Side-chain swaps in a minibinder against a rhodanese domain-containing protein

The target is a rhodanese domain-containing protein from Bacteroidota.

Target sequence: MKFISPKELKALIDSKTDFILIDTREPEKYEACHISGAVSMPQLQLPSMLNKIDPKKKIIIYCIYGIKSEQVYIYLKDKLKIKDLSILEGGIYQYAMEIDQGMAV

Starting binder sequence: SLQERITRVFSNVFRKNGMAKKPPRELEKFFRKNVSEFTKAFRKEGFTSEEINSAFDEKAAAFKAALKALQ

This is the structural model for those sequences.
């Protein structure tokens, strides 16, 4: 199971690296605030959204704390042949505190 | 009890990082910056994902009780 730190994610965003950032939280939490460039794919809706995920891209998933993301990771690896999948360590909660304290998580 | 186990894990991580005698506000800031370290510690103690998510809710009694026990 592969993890990425908040600082590493920030670096990818700042360098405009080609990757997909997936917010797996409830839609209401995504609408309230989310990491810049994230697309909303709530965990409960993932089975109906698999065709929207390009498995050849670098893919980073996150949730609140990075805990439920482990279940999503296993699910996506099982359903798709994703070459590069990572979990954001500590979720959006740790990212906000380390990178962008203005976020209202 | 479950709460005593939760409090012990939080306490161990805070003490390991020199935070045990800090005021609650500083403990909360440290937790927010180090969620992944706490997650790993809880998993080592056999907690489920649901139990960990509940323990990390800062508004929940479990989190507040754990911080209070360090005072």
């Amino acid at each position: 199971m592969k993890f990425i730190s908040p600082k590493e994610l920030k670096a990818l965003i700042d360098s405009k690296t080609d990757f997909i950032l997936i917010d797996t939280r409830e839609p209401e939490k995504y609408e309230a605030c989310h990491i810049s460039g994230a697309v909303s794919m709530p965990q409960l809706q993932l089975p109906s959204m698999l065709n929207k995920i390009d498995p050849k891209k670098k893919i980073i998933i996150y949730c609140i704390y990075g805990i439920k993301s482990e279940q999503v990771y296993i699910y996506l690896k099982d359903k798709l042949k994703i070459k590069d999948l990572s979990i954001l360590e500590g979720g959006i909660y740790q990212y906000a505190m380390e990178i962008d304290q203005g976020m209202a998580v | 009890s479950l709460q005593e186990r939760i409090t012990r894990v939080f306490s161990n991580v805070f003490r390991k990082n020199g935070m045990a005698k800090k005021p609650p506000r500083e403990l909360e800031k440290f937790f927010r910056k180090n969620v992944s370290e706490f997650t790993k510690a809880f998993r080592k103690e056999g907690f489920t994902s649901e139990e960990i998510n509940s323990a990390f809710d800062e508004k929940a009694a479990a989190f507040k009780a754990a911080l209070k026990a360090l005072q």

All structures and effects on binding here are a model's predictions, presumably reasonable but never measured.

The first trial swaps N53->H in the binder's third helix, and the variant is predicted to bind better. Asparagine rests against only the target's K68, whereas histidine also reaches I64 and Y65. The longer side chain probably covers more of this surface. H53 joins the baseline, the best design so far, on which each trial builds.

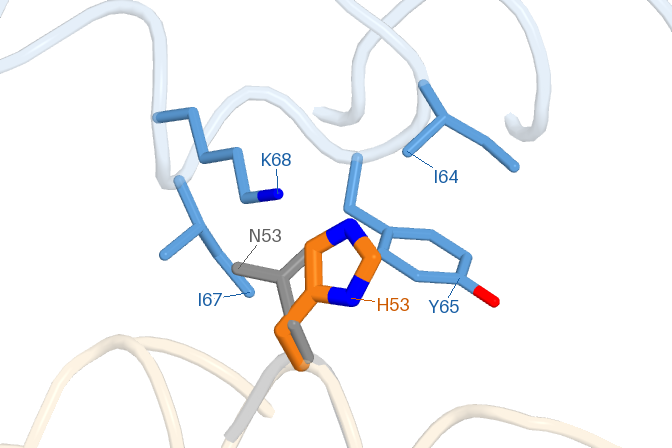
N53->H, with the old side chain in gray, the new one in orange, and target residues I64, Y65, I67 and K68 in blue. The close-ups each come from a single predicted structure, whose polar contacts are dashed; some don't hold up in repeat predictions, and the text doesn't count them.

R43->V, in the second helix, likely makes the binder much looser than the baseline. Arginine forms a salt bridge with the target's E70, which short, uncharged valine cannot replace. That may be why the variant has no dependable placement on the target. R43 stays.

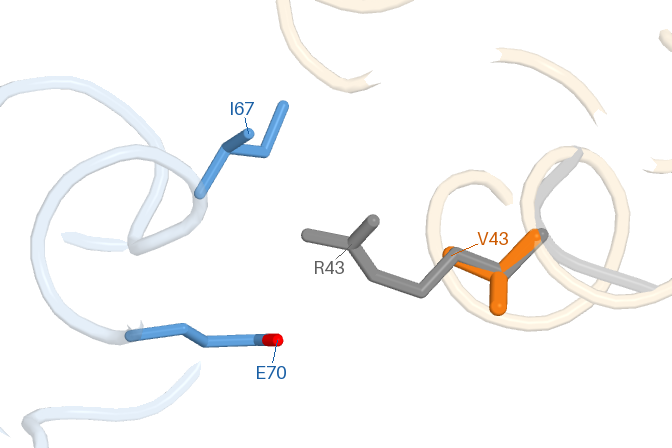
R43->V laid onto the baseline's pose, near target I67 and E70.

The predicted outcome of H53->N with D57->L, both in the third helix, is a large loss. The first swap undoes the histidine's gain, and the second replaces an aspartate that grazes the target's Y65. The model cannot settle on a bound arrangement, so leucine's part is unclear. Neither swap is kept.

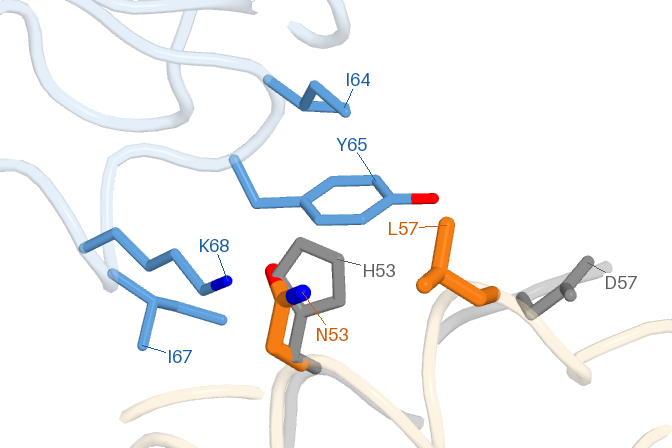
H53->N and D57->L beside target I64, Y65, I67 and K68.

With S36->H and K40->H in its second helix, the binder is expected to underperform the baseline. H36 retains serine's contact with the target's E89 and the backbone hydrogen bond to Q94, and adds target F3. H40, however, gives up lysine's salt bridge to E89. The lost charge pair is a plausible cost, though either swap could be responsible, and both are dropped.

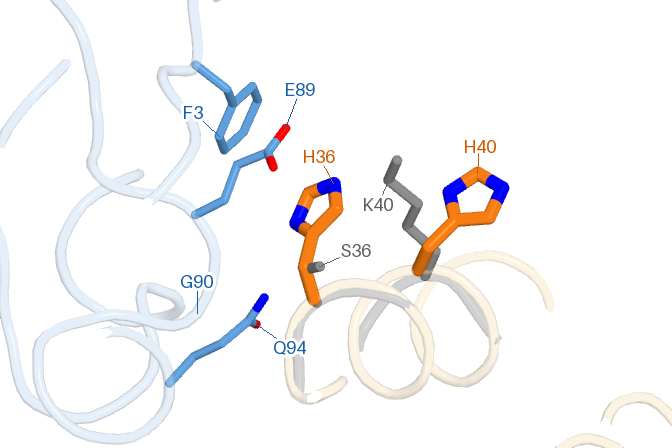
S36->H and K40->H with target F3, E89, G90 and Q94.

The short version for R32->K with N34->I, also in the second helix: likely far worse binding. In the baseline, R32 lies against the target's Y93 and M97, while N34 only brushes target Q94. Lysine preserves the charge but lacks arginine's flat end. Without a reliable model of the complex, neither swap can be singled out, and the baseline stands.

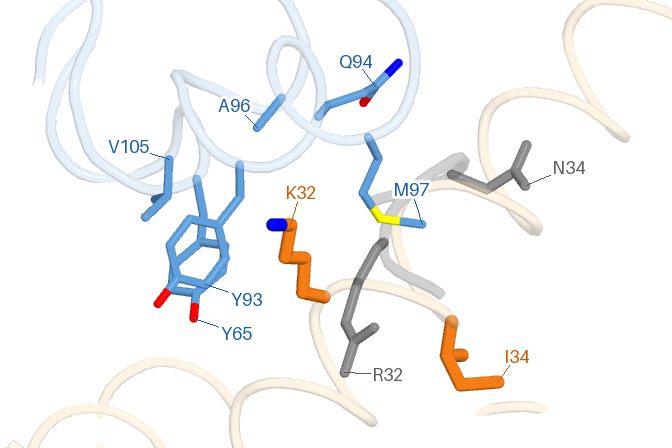
R32->K and N34->I among target residues including Y93, Q94 and M97.

When E58->R is applied to the third helix, binding should remain about the same. Glutamate touches and hydrogen-bonds to the target's Y93, while arginine finds no lasting partner. Its neighbors may compensate: binder K59 takes over the contacts with Y93, and binder D57 gains a hydrogen bond to target Y65 as binder F56 loses one. The baseline keeps E58.

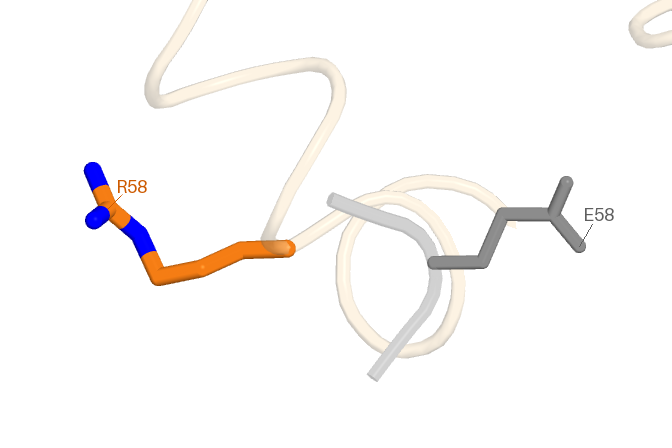
E58->R, with the old binder laid onto the new pose.

The S36->N variant is predicted to bind far worse. Serine sits against the target's E89 and makes a backbone hydrogen bond to Q94, but with asparagine the binder's position becomes uncertain. Both residues are polar, so the extra size may be the difficulty. S36 stays.

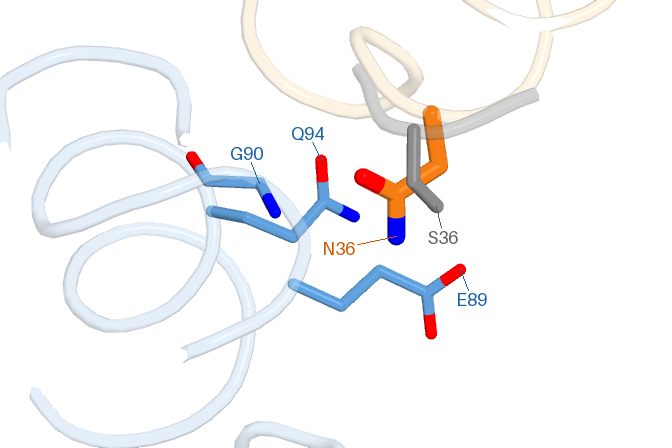
S36->N next to target E89, G90 and Q94.

S36->R likely makes a looser binder than the baseline. Arginine could in principle pair with the target's E89, yet no convincing complex emerges, and serine is retained. Every larger residue tried here appears in a poorer variant, suggesting that this part of the helix needs to lie close to the target.

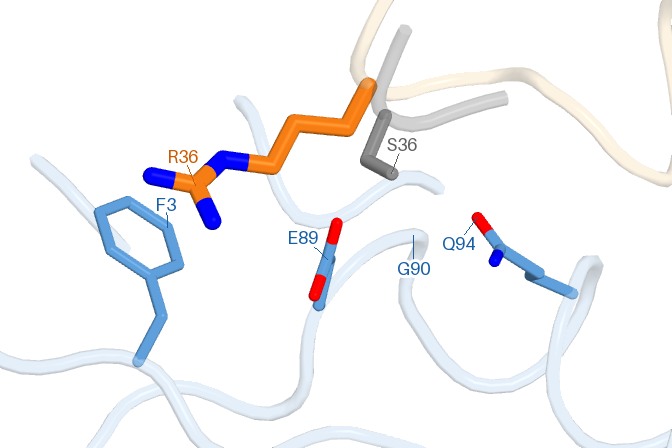
S36->R with target F3, E89, G90 and Q94.

The computed outcome of R32->L in the second helix with E50->D in the third is an improvement. Leucine lies against the target's Y93 and M97 as arginine does, a reasonable match for aromatic and nonpolar partners. D50 just reaches target Q71, where E50 has no regular contact. Elsewhere, binder D57 gains a hydrogen bond to target Y65, while binder T39 and H53 lose touch with target I67 and I64, respectively, and binder E58 loses its hydrogen bond to Y93. These mixed changes do not show which swap helps. Both enter the baseline.

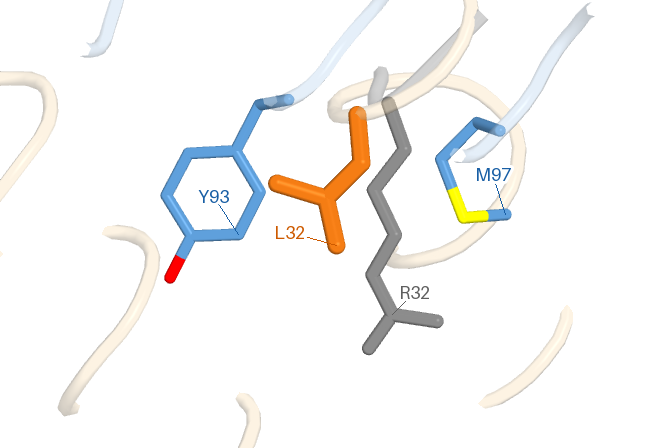
R32->L against target Y93 and M97.

With L32->R and E37->L in the second helix, the binder is predicted to fall far short of the baseline. Position 32 still meets the target's Y93 and M97, and neither residue at 37 holds onto the target. The binder's D57 loses its hydrogen bond to Y65 and its K33 leaves target E98, but its F31, V35 and H53 gain contacts. The contacts do not explain so large a drop, and the pair is discarded.

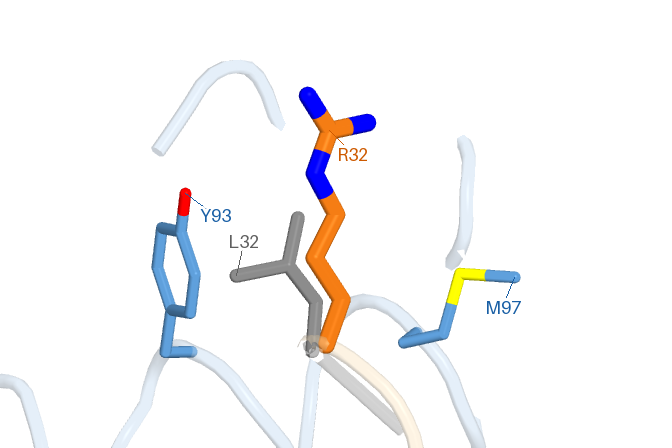
L32->R beside target Y93 and M97.

In short, N34->T with V35->T likely means much worse binding. Position 34 skims the target's Q94 either way. Valine 35, in the second helix, nestles against target Y65 and G90, whereas threonine instead hydrogen-bonds to Q94 and the backbone of G90. Polar bonds may be a poor trade for that nonpolar fit, although N34->T could contribute. Neither is carried forward.

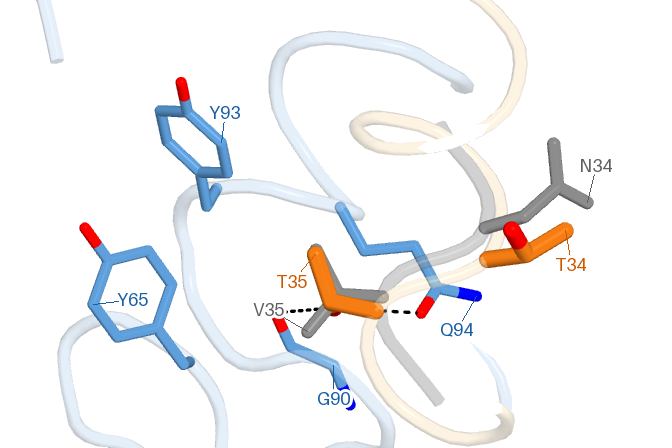
V35->T and N34->T with target Y65, G90, Y93 and Q94.

When V35->L and D57->P are applied, the hold on the target should weaken sharply. The model gives no trustworthy complex, so any cause is inferred. Leucine adds bulk beside the target's G90, while proline cannot make aspartate's hydrogen bond to target Y65 and may distort the third helix. The baseline is unchanged.

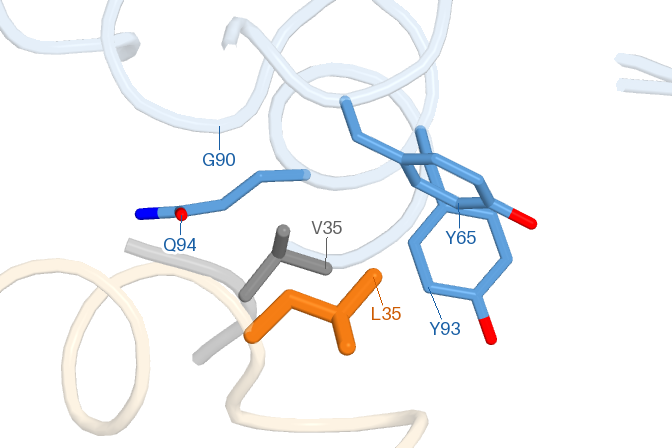
V35->L near target Y65, G90, Y93 and Q94.

The variant with H53->Y and F56->L, both in the third helix, is predicted to bind far worse. The original rings both cover the target's Y65 and I67, and H53 also meets K68. Tyrosine may crowd this patch or leucine may underfill it, but the variant's placement is too uncertain to tell. Both swaps are set aside.

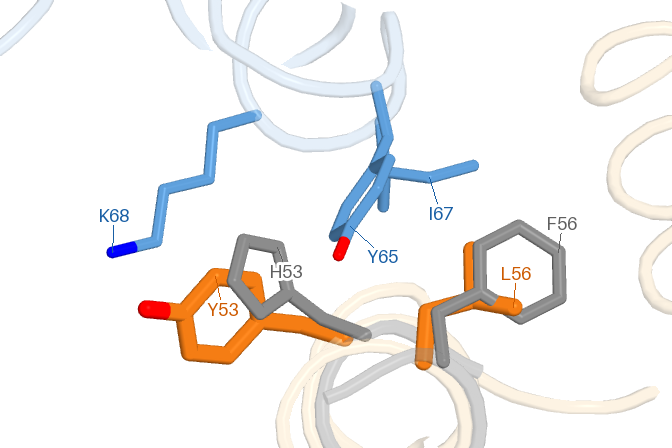
H53->Y and F56->L beside target Y65, I67 and K68.

V35->L with H53->Q likely loosens binding. Leucine keeps valine's contacts and spreads onto the target's Y93 and Q94, while glutamine holds target Y65 and K68 but loses I67. Binder D50 gains a salt bridge to K68, and binder R43 a hydrogen bond to the I67 backbone. However, the binder's K29, K33 and S36 lose interactions with target M97, E98 and Q94, respectively, perhaps because leucine nudges the second helix away. The pair is not kept.

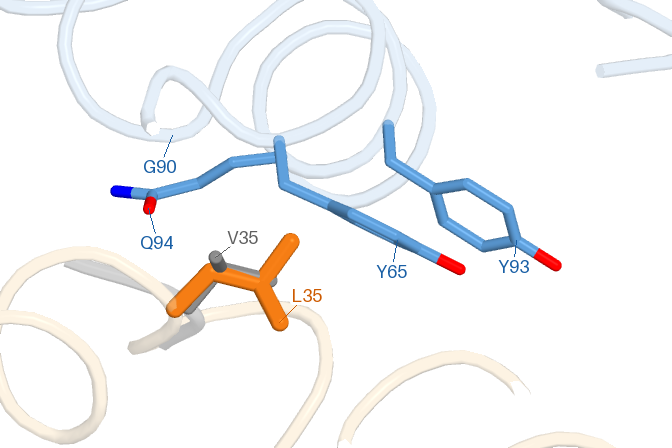
V35->L among target Y65, G90, Y93 and Q94.

For K29->R, in the second helix, the expected outcome is a loss. Both side chains are positive and both lean on the target's M97, so the contacts offer no explanation. K29 stays.

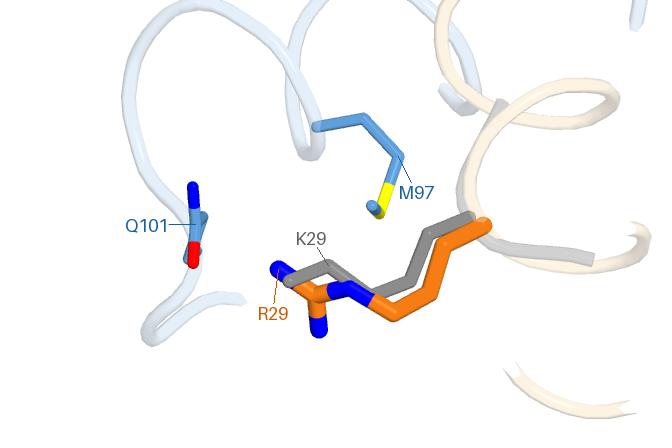
K29->R with target M97 and Q101.

Given L32->R in the second helix and K59->L in the third, the binder is predicted to outperform the baseline. Arginine keeps the contacts with the target's Y93 and M97 and adds a hydrogen bond to the Y93 backbone. Position 59 has no stable target partner before or after. Binder F31 now meets Y93, and binder K33 leaves target E98. Hydrogen bonds also shift: K33 replaces binder V35 and S36 as the backbone partner of target Q94, and S36 bonds to target E89. Since L32->R also appears in a much poorer variant, it cannot take the credit alone. Both swaps are carried forward.

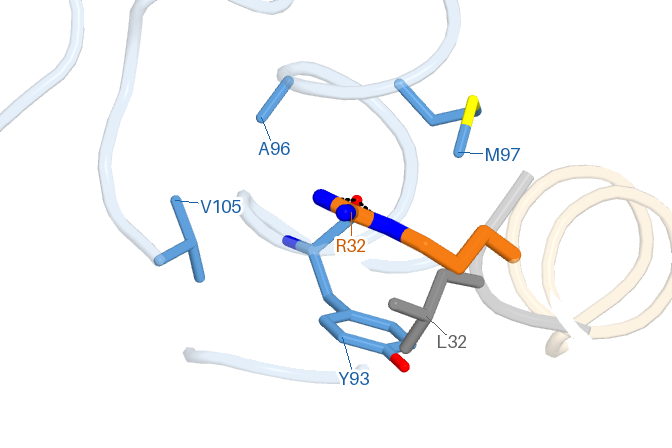
L32->R with target Y93, A96, M97 and V105.

The short version for H53->Q alone: likely no real change in binding. Glutamine touches the target's Y65 and K68 just as histidine does, suggesting that reach matters more than the ring. It also points to V35->L as the likelier liability in their earlier pairing, though the baseline differs. H53 remains.

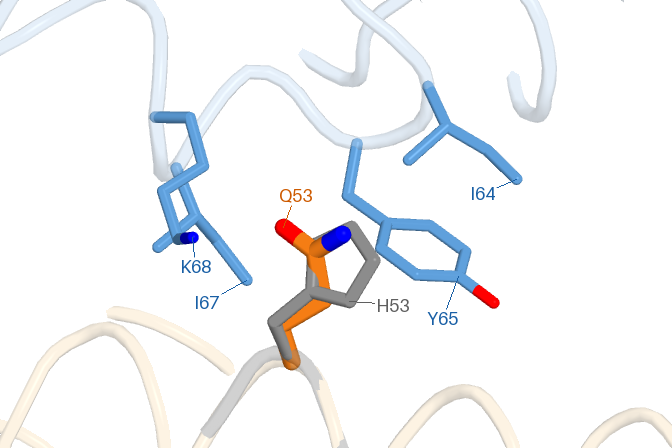
H53->Q beside target I64, Y65, I67 and K68.

The best design overall carries E50->D, N53->H and K59->L, with arginine back at position 32. It has a confidently modeled interface and is predicted to bind far better than the start.

Final binder sequence: SLQERITRVFSNVFRKNGMAKKPPRELEKFFRKNVSEFTKAFRKEGFTSDEIHSAFDELAAAFKAALKALQ

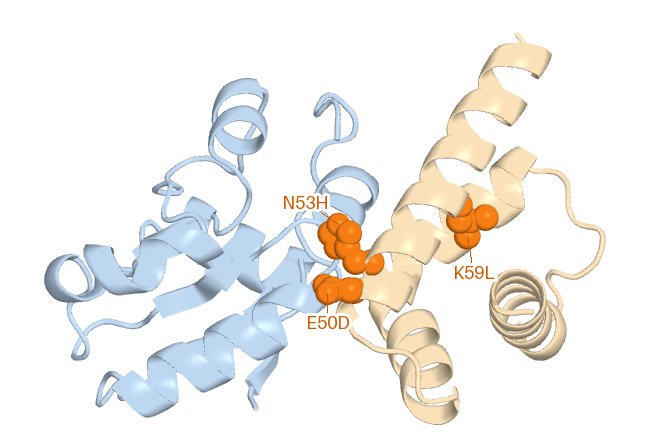
The final complex, with the target in pale blue, the binder in pale orange, and side chains that differ from the start as orange spheres.

The predictions favor a binder that meets this target with two helices. On the second helix, they favor a compact nonpolar valine at 35 against target Y65 and G90, a small serine at 36 beside target E89, and arginine at 43 to pair with target E70. The binder's K29, F31, K33 and either arginine or leucine at 32 cover target Y93 and M97.

On the third helix, the favored design places nonpolar I52 and F56 on target I67, with F56 also covering target Y65 and D57 hydrogen-bonding to it. Histidine or glutamine at 53 spans target Y65 and K68. The predictions argue against enlarging S36, removing the charge at 43, or putting arginine at 29. Less certainly, because the evidence comes from paired swaps, they also disfavor a polar or bulkier residue at 35 and replacing F56 or D57.